Tuning a minibinder against a bacterial mercury-binding protein

The target is a bacterial periplasmic mercury ion-binding protein: MKKLALTLALVLATPAAFAGEQVVKLSVPGMYCASCPFIVQSAISAVDGVEQVEADLETRSATVTFDDGVATVDAIIAASTNAGYPATVEKAGS

The starting design is a 65-residue minibinder: PSHFSNAEMIRYIDDFLAWARENEPKVAENVEKFARAFKAIEDPEEKEEAFRNFRRFAENKKARQ

Predicted complex (target, then binder):
């Protein structure tokens, strides 16, 4: 058994998924302007446990990747709301 | 009560960016992108709305620190 090859393969594969990682998509109807997504991303990224946020102006939504052992959807929504961008959890489809 | 001229809005954003670079590096990355996009806004209505929302975020962020 080649320990070096197994260890290297496991390390290279670790970015693919995190246990406890969740993705939530939020509807953010107040994002009308080209610079608005960056405010939403700034506010949400400051929440402990948020790993990635991508706000999309065309769909007026924010997709947030977070550690569900640290962050909550409620905290993420509160951060966006406090920045002036009320958000709600978007269910699949409209 | 005062309102912000374009130069005052840019100064506010740049001051907050400097604070964020020292205190909130993940926030600073997005604020840099906002500042660039904000300076490129030509529509005065859009510019005023963007600044109002940014200031609300920034004041809330500083108030919690």
């Amino acid at each position: 058994m080649k320990k070096l090859a197994l260890t290297l393969a496991l390390v290279l594969a670790t970015p693919a998924a995190f246990a406890g990682e969740q993705v939530v998509k939020l509807s953010v109807p107040g994002m009308y302007c080209a610079s608005c997504p960056f405010i939403v991303q700034s506010a949400i990224s400051a929440v402990d446990g948020v790993e990635q946020v991508e706000a999309d102006l065309e769909t007026r939504s924010a997709t947030v990747t977070f550690d569900d052992g640290v962050a909550t959807v409620d905290a993420i929504i509160a951060a966006s709301t406090n920045a002036g961008y009320p958000a709600t959890v978007e269910k699949a489809g409209s | 009560p005062s309102h912000f001229s374009n130069a005052e809005m840019i100064r506010y954003i740049d001051d907050f960016l400097a604070w964020a670079r020292e205190n909130e590096p993940k926030v600073a990355e997005n604020v840099e992108k906002f500042a660039r996009a904000f300076k490129a806004i030509e529509d005065p209505e859009e510019k005023e709305e963007a600044f109002r929302n940014f200031r609300r975020f920034a004041e809330n962020k500083k108030a919690r620190q």

The site on the target combines helical residues, including Ser35, Phe38, Ile39, Gln41, Ser42 and Ala46, with loops carrying Tyr32, Cys33 and Tyr85. The binder meets it with its second and third helices.

Every verdict on binding here comes from a prediction, and the structures too are computed rather than measured. Each step makes one or more replacements in the template, the best design so far. Residues belong to the binder unless marked as the target's.

1. Q: Lys61, on the third helix, rests against target Ala46. What does leucine in place of Lys61 do?

A: Predicted affinity rises sharply, and this becomes the template. Leu61 only grazes target Ala46, while Arg64 gains a hydrogen bond to that residue's backbone. A shorter, uncharged side chain may let this end of the helix settle better.

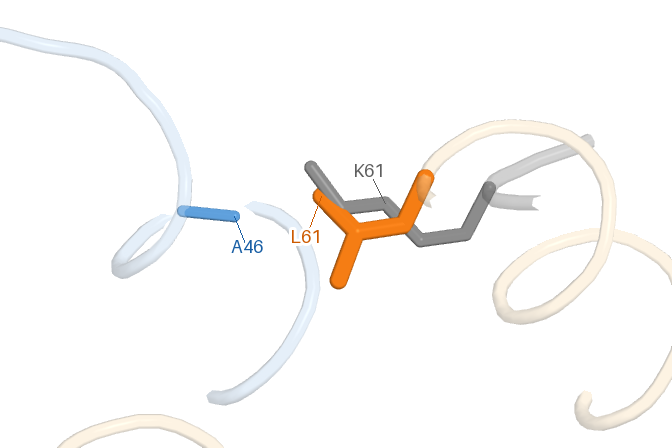
Leucine in place of Lys61 beside target Ala46, with the old side chain gray, the new one orange and the target blue. In every panel, a dashed line is a polar contact in that particular model; the text counts only contacts that most of the models share.

2. Q: Ala37, on the second helix, sits against target Ser35 and Phe38. How does leucine in place of Ala37 fare?

A: Predicted affinity is about the same, and the template stays. Leucine touches the same two residues, so its extra bulk seems to be tolerated without adding much.

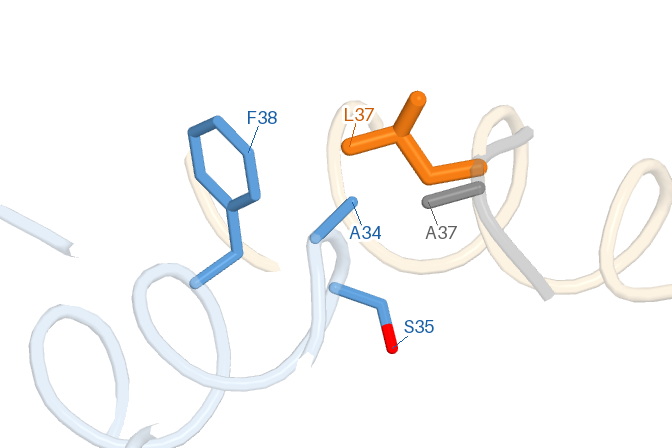
Leucine in place of Ala37, with target Ala34, Ser35 and Phe38.

3. Q: Ile41, in a loop, brushes target Ser35, and Glu49, on the third helix, brushes target Tyr32. What about glutamate in place of Ile41 and histidine in place of Glu49?

A: This is a far better predicted binder, and both replacements enter the template. Glu41 hardly reaches target Ala34, but His49 lies against target Tyr32 and hydrogen-bonds to it. Phe54 also gains contact with target Ile39. Histidine's polar ring plausibly suits the tyrosine, though the credit cannot be divided between the replacements.

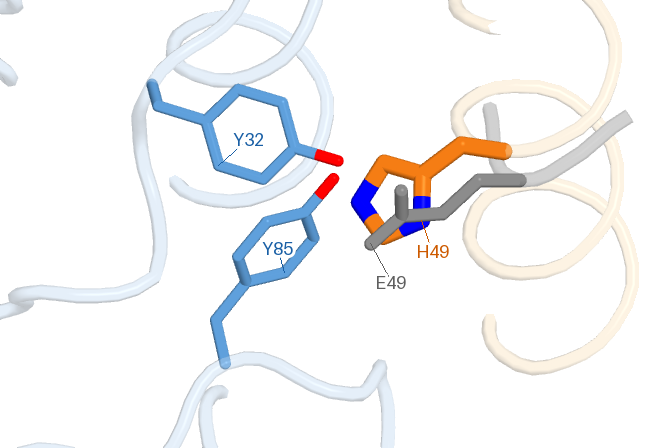
Histidine in place of Glu49, with target Tyr32 and Tyr85.

4. Q: Glu29, on the second helix, has no lasting contact with the target. What comes of aspartate in place of Glu29?

A: Predicted affinity holds steady, so the template keeps glutamate. Aspartate carries the same charge and also makes no lasting contact, which probably explains the indifference.

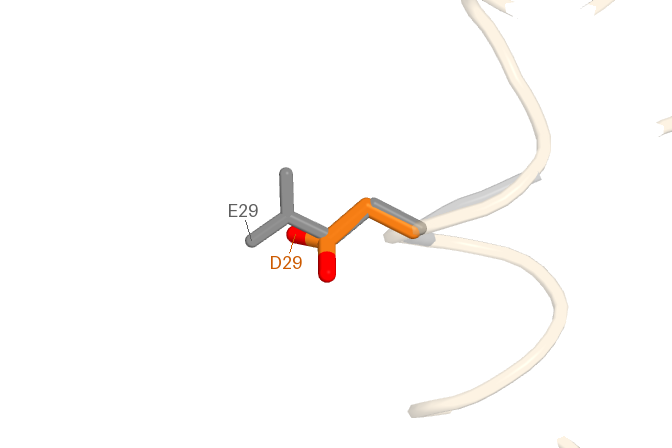
Aspartate in place of Glu29, with no target residue near enough to draw.

5. Q: Glu46, on the third helix, just reaches target Cys33. What happens with serine in place of Glu46?

A: The variant is a comparable predicted binder and is not carried forward. Serine loses even that faint contact, suggesting that the glutamate contributes little.

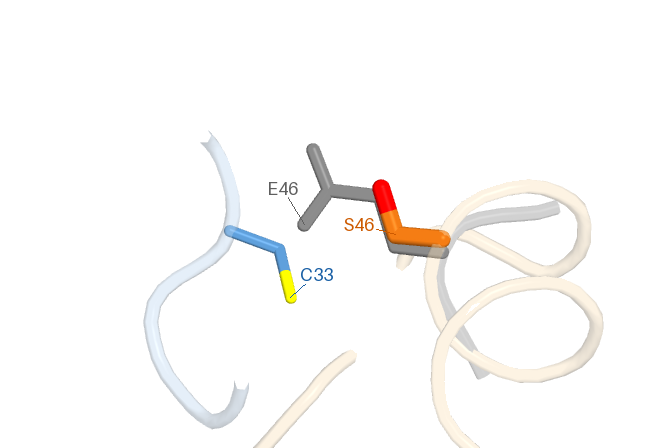
Serine in place of Glu46, with target Cys33.

6. Q: Phe54, on the third helix, leans on target Ile39. What is the effect of tryptophan in place of Phe54?

A: Predicted affinity falls, and phenylalanine stays. Trp54 still meets target Ile39, but Lys26 loses a hydrogen bond to the backbone of target Ser45. The larger ring may shift how the binder sits.

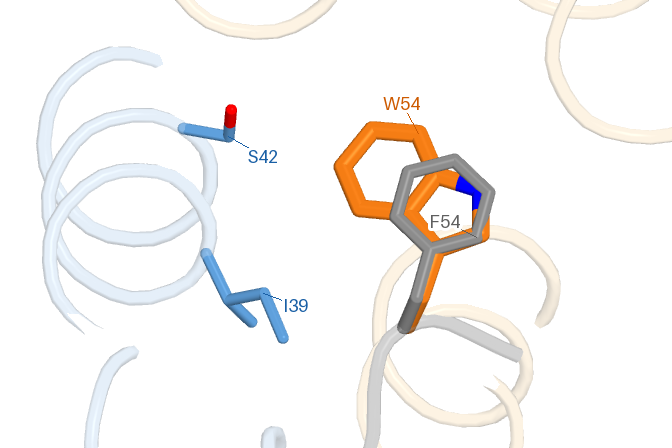
Tryptophan in place of Phe54, with target Ile39 and Ser42.

7. Q: Val27, on the second helix, touches target Ala46, while Asn53, on the third, touches and hydrogen-bonds to target Tyr85. What follows from isoleucine in place of both Val27 and Asn53?

A: Predicted affinity falls steeply, and neither is kept. Ile27 spreads across target Ser42, Ser45 and Ala46, and Ile53 meets target Ile39 and Tyr85 without the hydrogen bond. Arg56 loses contact with target Ala83, and Arg64 its bond to target Ala46. Added nonpolar contact may not repay the lost bonds, though either replacement could be responsible.

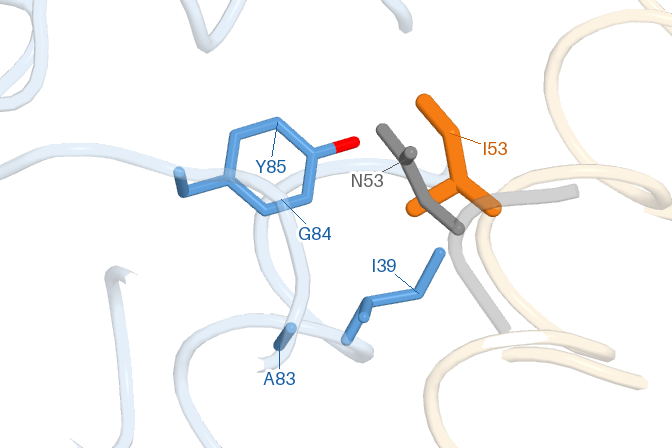
Isoleucine in place of Asn53, with target Ile39, Ala83, Gly84 and Tyr85.

8. Q: His49 rests on target Tyr32 and hydrogen-bonds to it. How does tryptophan in place of His49 compare?

A: It gives a poorer predicted binder, so histidine remains. Trp49 loses the tyrosine and only skims target Cys33 and Cys36. Histidine's smaller size and bonding geometry probably matter more than simply having a ring.

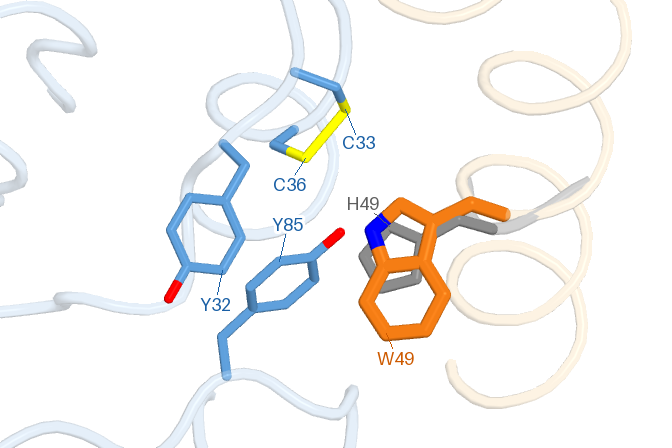
Tryptophan in place of His49, with target Tyr32, Cys33, Cys36 and Tyr85.

9. Q: Leu61 lightly touches target Ala46. What does phenylalanine in place of Leu61 do?

A: Predicted affinity falls a long way, and leucine stays. Phe61 makes fuller contact with target Ala46, as the original lysine does. Both fare much worse than leucine, so a longer side chain pressing here may hinder the fit.

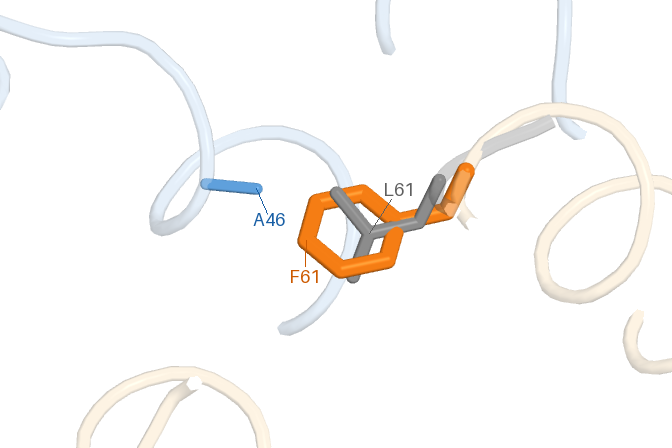
Phenylalanine in place of Leu61, with target Ala46.

10. Q: Phe34, on the second helix, lies against target Ser35 and Ile39. What about arginine in place of Phe34?

A: The variant is a far poorer predicted binder and is set aside. The prediction finds no reliable placement for it, so its contacts are unknown. A likely cause is the cost of burying a charge beside nonpolar target Ile39.

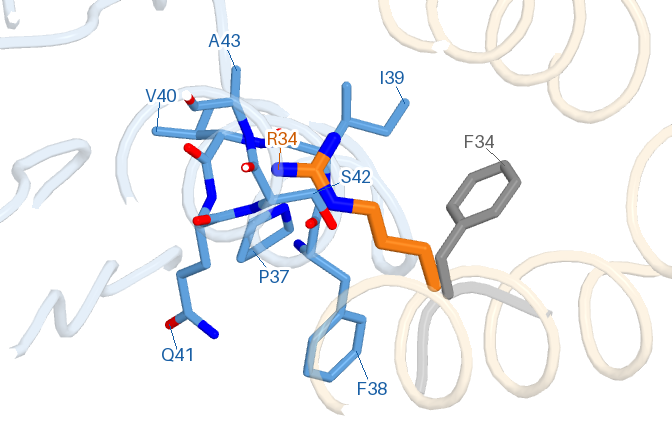
Arginine in place of Phe34, overlaid on the template's pose, with target residues Pro37 through Ala43.

11. Q: Glu46 still makes only glancing contact with target Cys33. How does histidine in place of Glu46 fare?

A: Predicted affinity rises, making this the new template. His46 nestles against target Tyr32 and Cys33, Glu45 gains a hydrogen bond to that tyrosine, and Asn53 picks up target Ala83. The ring seems to cover a surface that neither glutamate nor serine uses well.

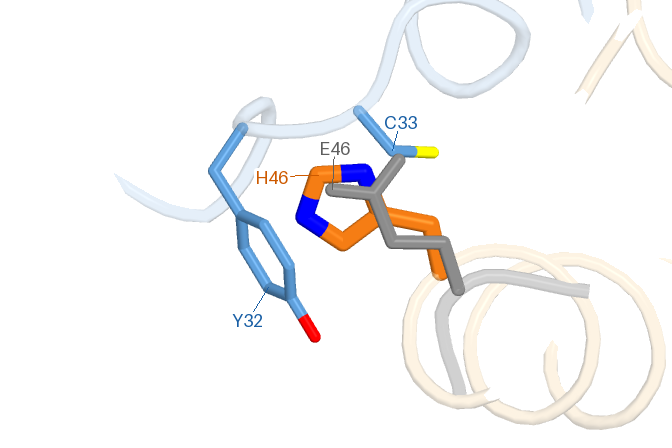
Histidine in place of Glu46, with target Tyr32 and Cys33.

12. Q: Asn30, on the second helix, touches target Gln41 and Ser42, hydrogen-bonding to the former. Asn53 touches target Ala83 and Tyr85, bonding to the latter. What comes of glutamine in place of Asn30 and alanine in place of Asn53?

A: Predicted affinity falls sharply, and the template stands. Gln30 keeps the same partners, while Ala53 meets target Ile39 and Tyr85 with no hydrogen bond. Val31 loses its backbone bond to target Ser42, and Phe54 parts from target Ile39. This step alone cannot assign the blame.

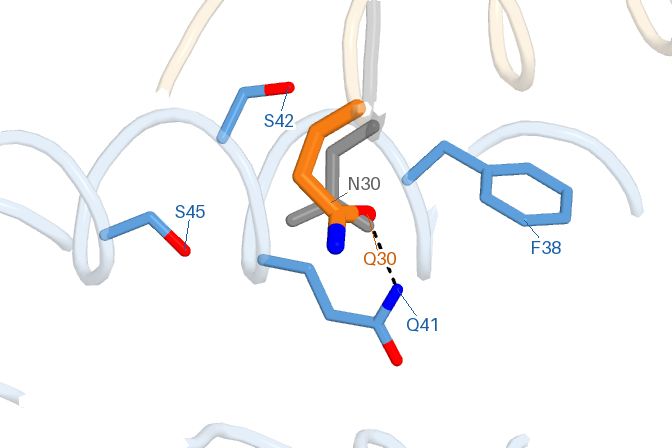
Glutamine in place of Asn30, with target Phe38, Gln41, Ser42 and Ser45.

13. Q: What happens with only alanine in place of Asn53, the partner of target Ala83 and Tyr85?

A: This too is a far poorer predicted binder, so asparagine stays. Like isoleucine, alanine touches target Ile39 and Tyr85 but cannot bond to the tyrosine, which points to that bond as important. This replacement could account for the previous fall, leaving the effect of Gln30 unresolved.

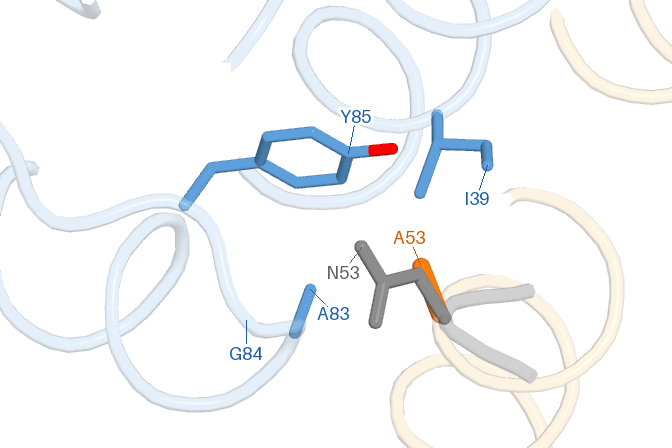
Alanine in place of Asn53, with target Ile39, Ala83, Gly84 and Tyr85.

14. Q: Phe34 contacts target Ser35 and Ile39, and Arg56, on the third helix, lies along target Asn82 and Ala83. What about isoleucine in place of Phe34 and glutamate in place of Arg56?

A: Predicted affinity falls heavily, and both are dropped. Ile34 touches target Phe38 and Ile39, while Glu56 scarcely reaches target Asn82. The Val31 bond and Phe54 contact disappear again. Shorter side chains or the reversed charge could be the cause.

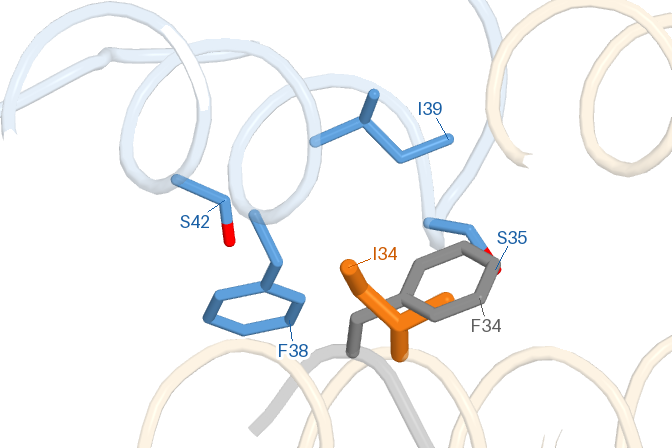
Isoleucine in place of Phe34, with target Ser35, Phe38, Ile39 and Ser42.

15. Q: Val27 touches target Ala46, and Glu45, on the third helix, touches and hydrogen-bonds to target Tyr32. What follows from phenylalanine in place of Val27 and glutamine in place of Glu45?

A: The pair makes a poorer predicted binder and is not kept. Phe27 meets target Ser42 and Ala46, Gln45 has no stable partner, and Asn30 loses target Gln41 and Ser42. His49 gains a bond to the backbone of target Gly30 and Asn53 reaches target Gly84, but the losses apparently weigh more. Either replacement may be at fault.

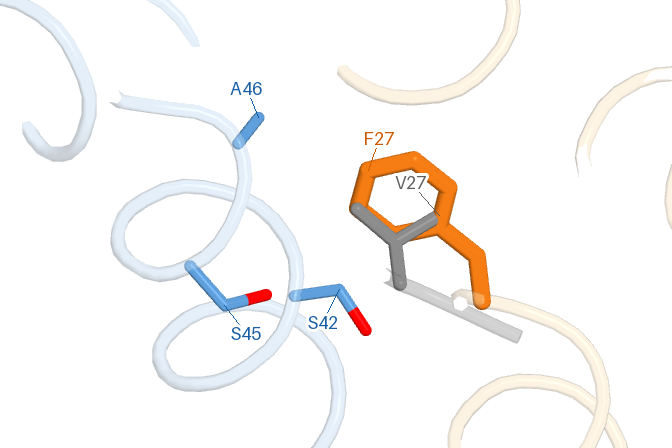
Phenylalanine in place of Val27, with target Ser42, Ser45 and Ala46.

16. Q: Lys26, on the second helix, bonds to the backbone of target Val47 and rests on target Ala46, which Leu61 grazes. What do arginine in place of Lys26 and phenylalanine in place of Leu61 do?

A: Predicted affinity falls steeply, leaving the template unchanged. Arg26 hydrogen-bonds to the backbones of target Ser45 and Val50, Phe61 presses on target Ala46, and Val31 loses its bond to target Ser42. Phe61 alone causes a large fall in step 9, so arginine need not be to blame.

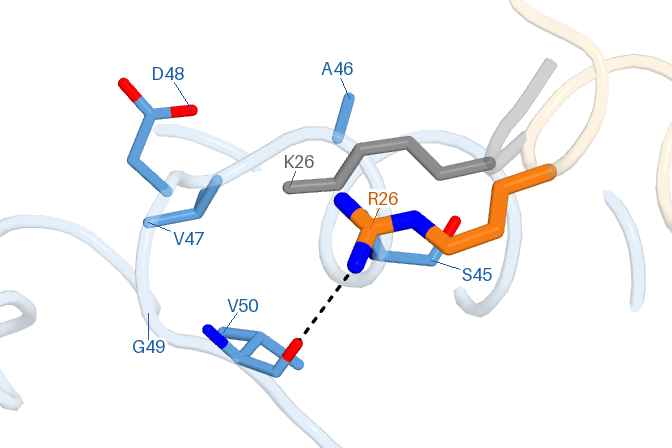
Arginine in place of Lys26, with target residues Ser45 through Val50.

The best design comes from step 11. It carries Glu41, His46, His49 and Leu61, and is a far better predicted binder than the start: PSHFSNAEMIRYIDDFLAWARENEPKVAENVEKFARAFKAEEDPEHKEHAFRNFRRFAENLKARQ

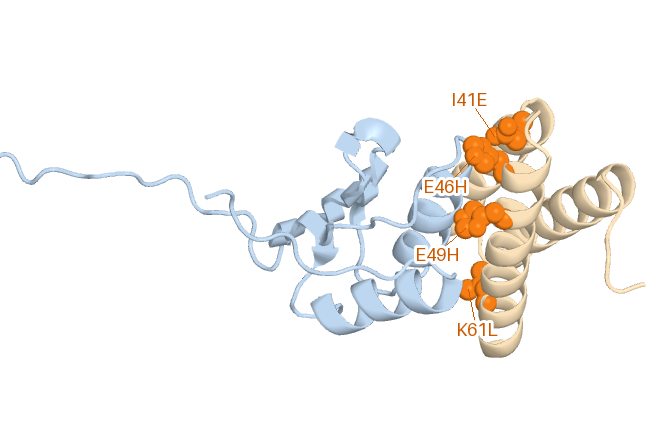
The final complex, with the target pale blue, the binder pale orange and the side chains that differ from the start as orange spheres.

So what does this target want? The predictions favor a nonpolar center, with phenylalanines at 34 and 54 against target Ile39, Phe57 over target Ser42 and Ala43, and alanine or leucine at 37 beside target Phe38. At the target's tyrosines they favor polar side chains that fit closely: Asn53 bonding to target Tyr85, and Glu45, His46 and His49 gathered around target Tyr32. Lys26, Asn30, Asn60 and the Val31 backbone supply further modelled hydrogen bonds, and leucine is the preferred residue of those tried at 61.

The predictions disfavor nonpolar replacements at 53, arginine at 34, tryptophan at 49 or 54, and phenylalanine at 61. On this surface, they generally reward keeping the hydrogen bonds to the target's tyrosines over adding bulk.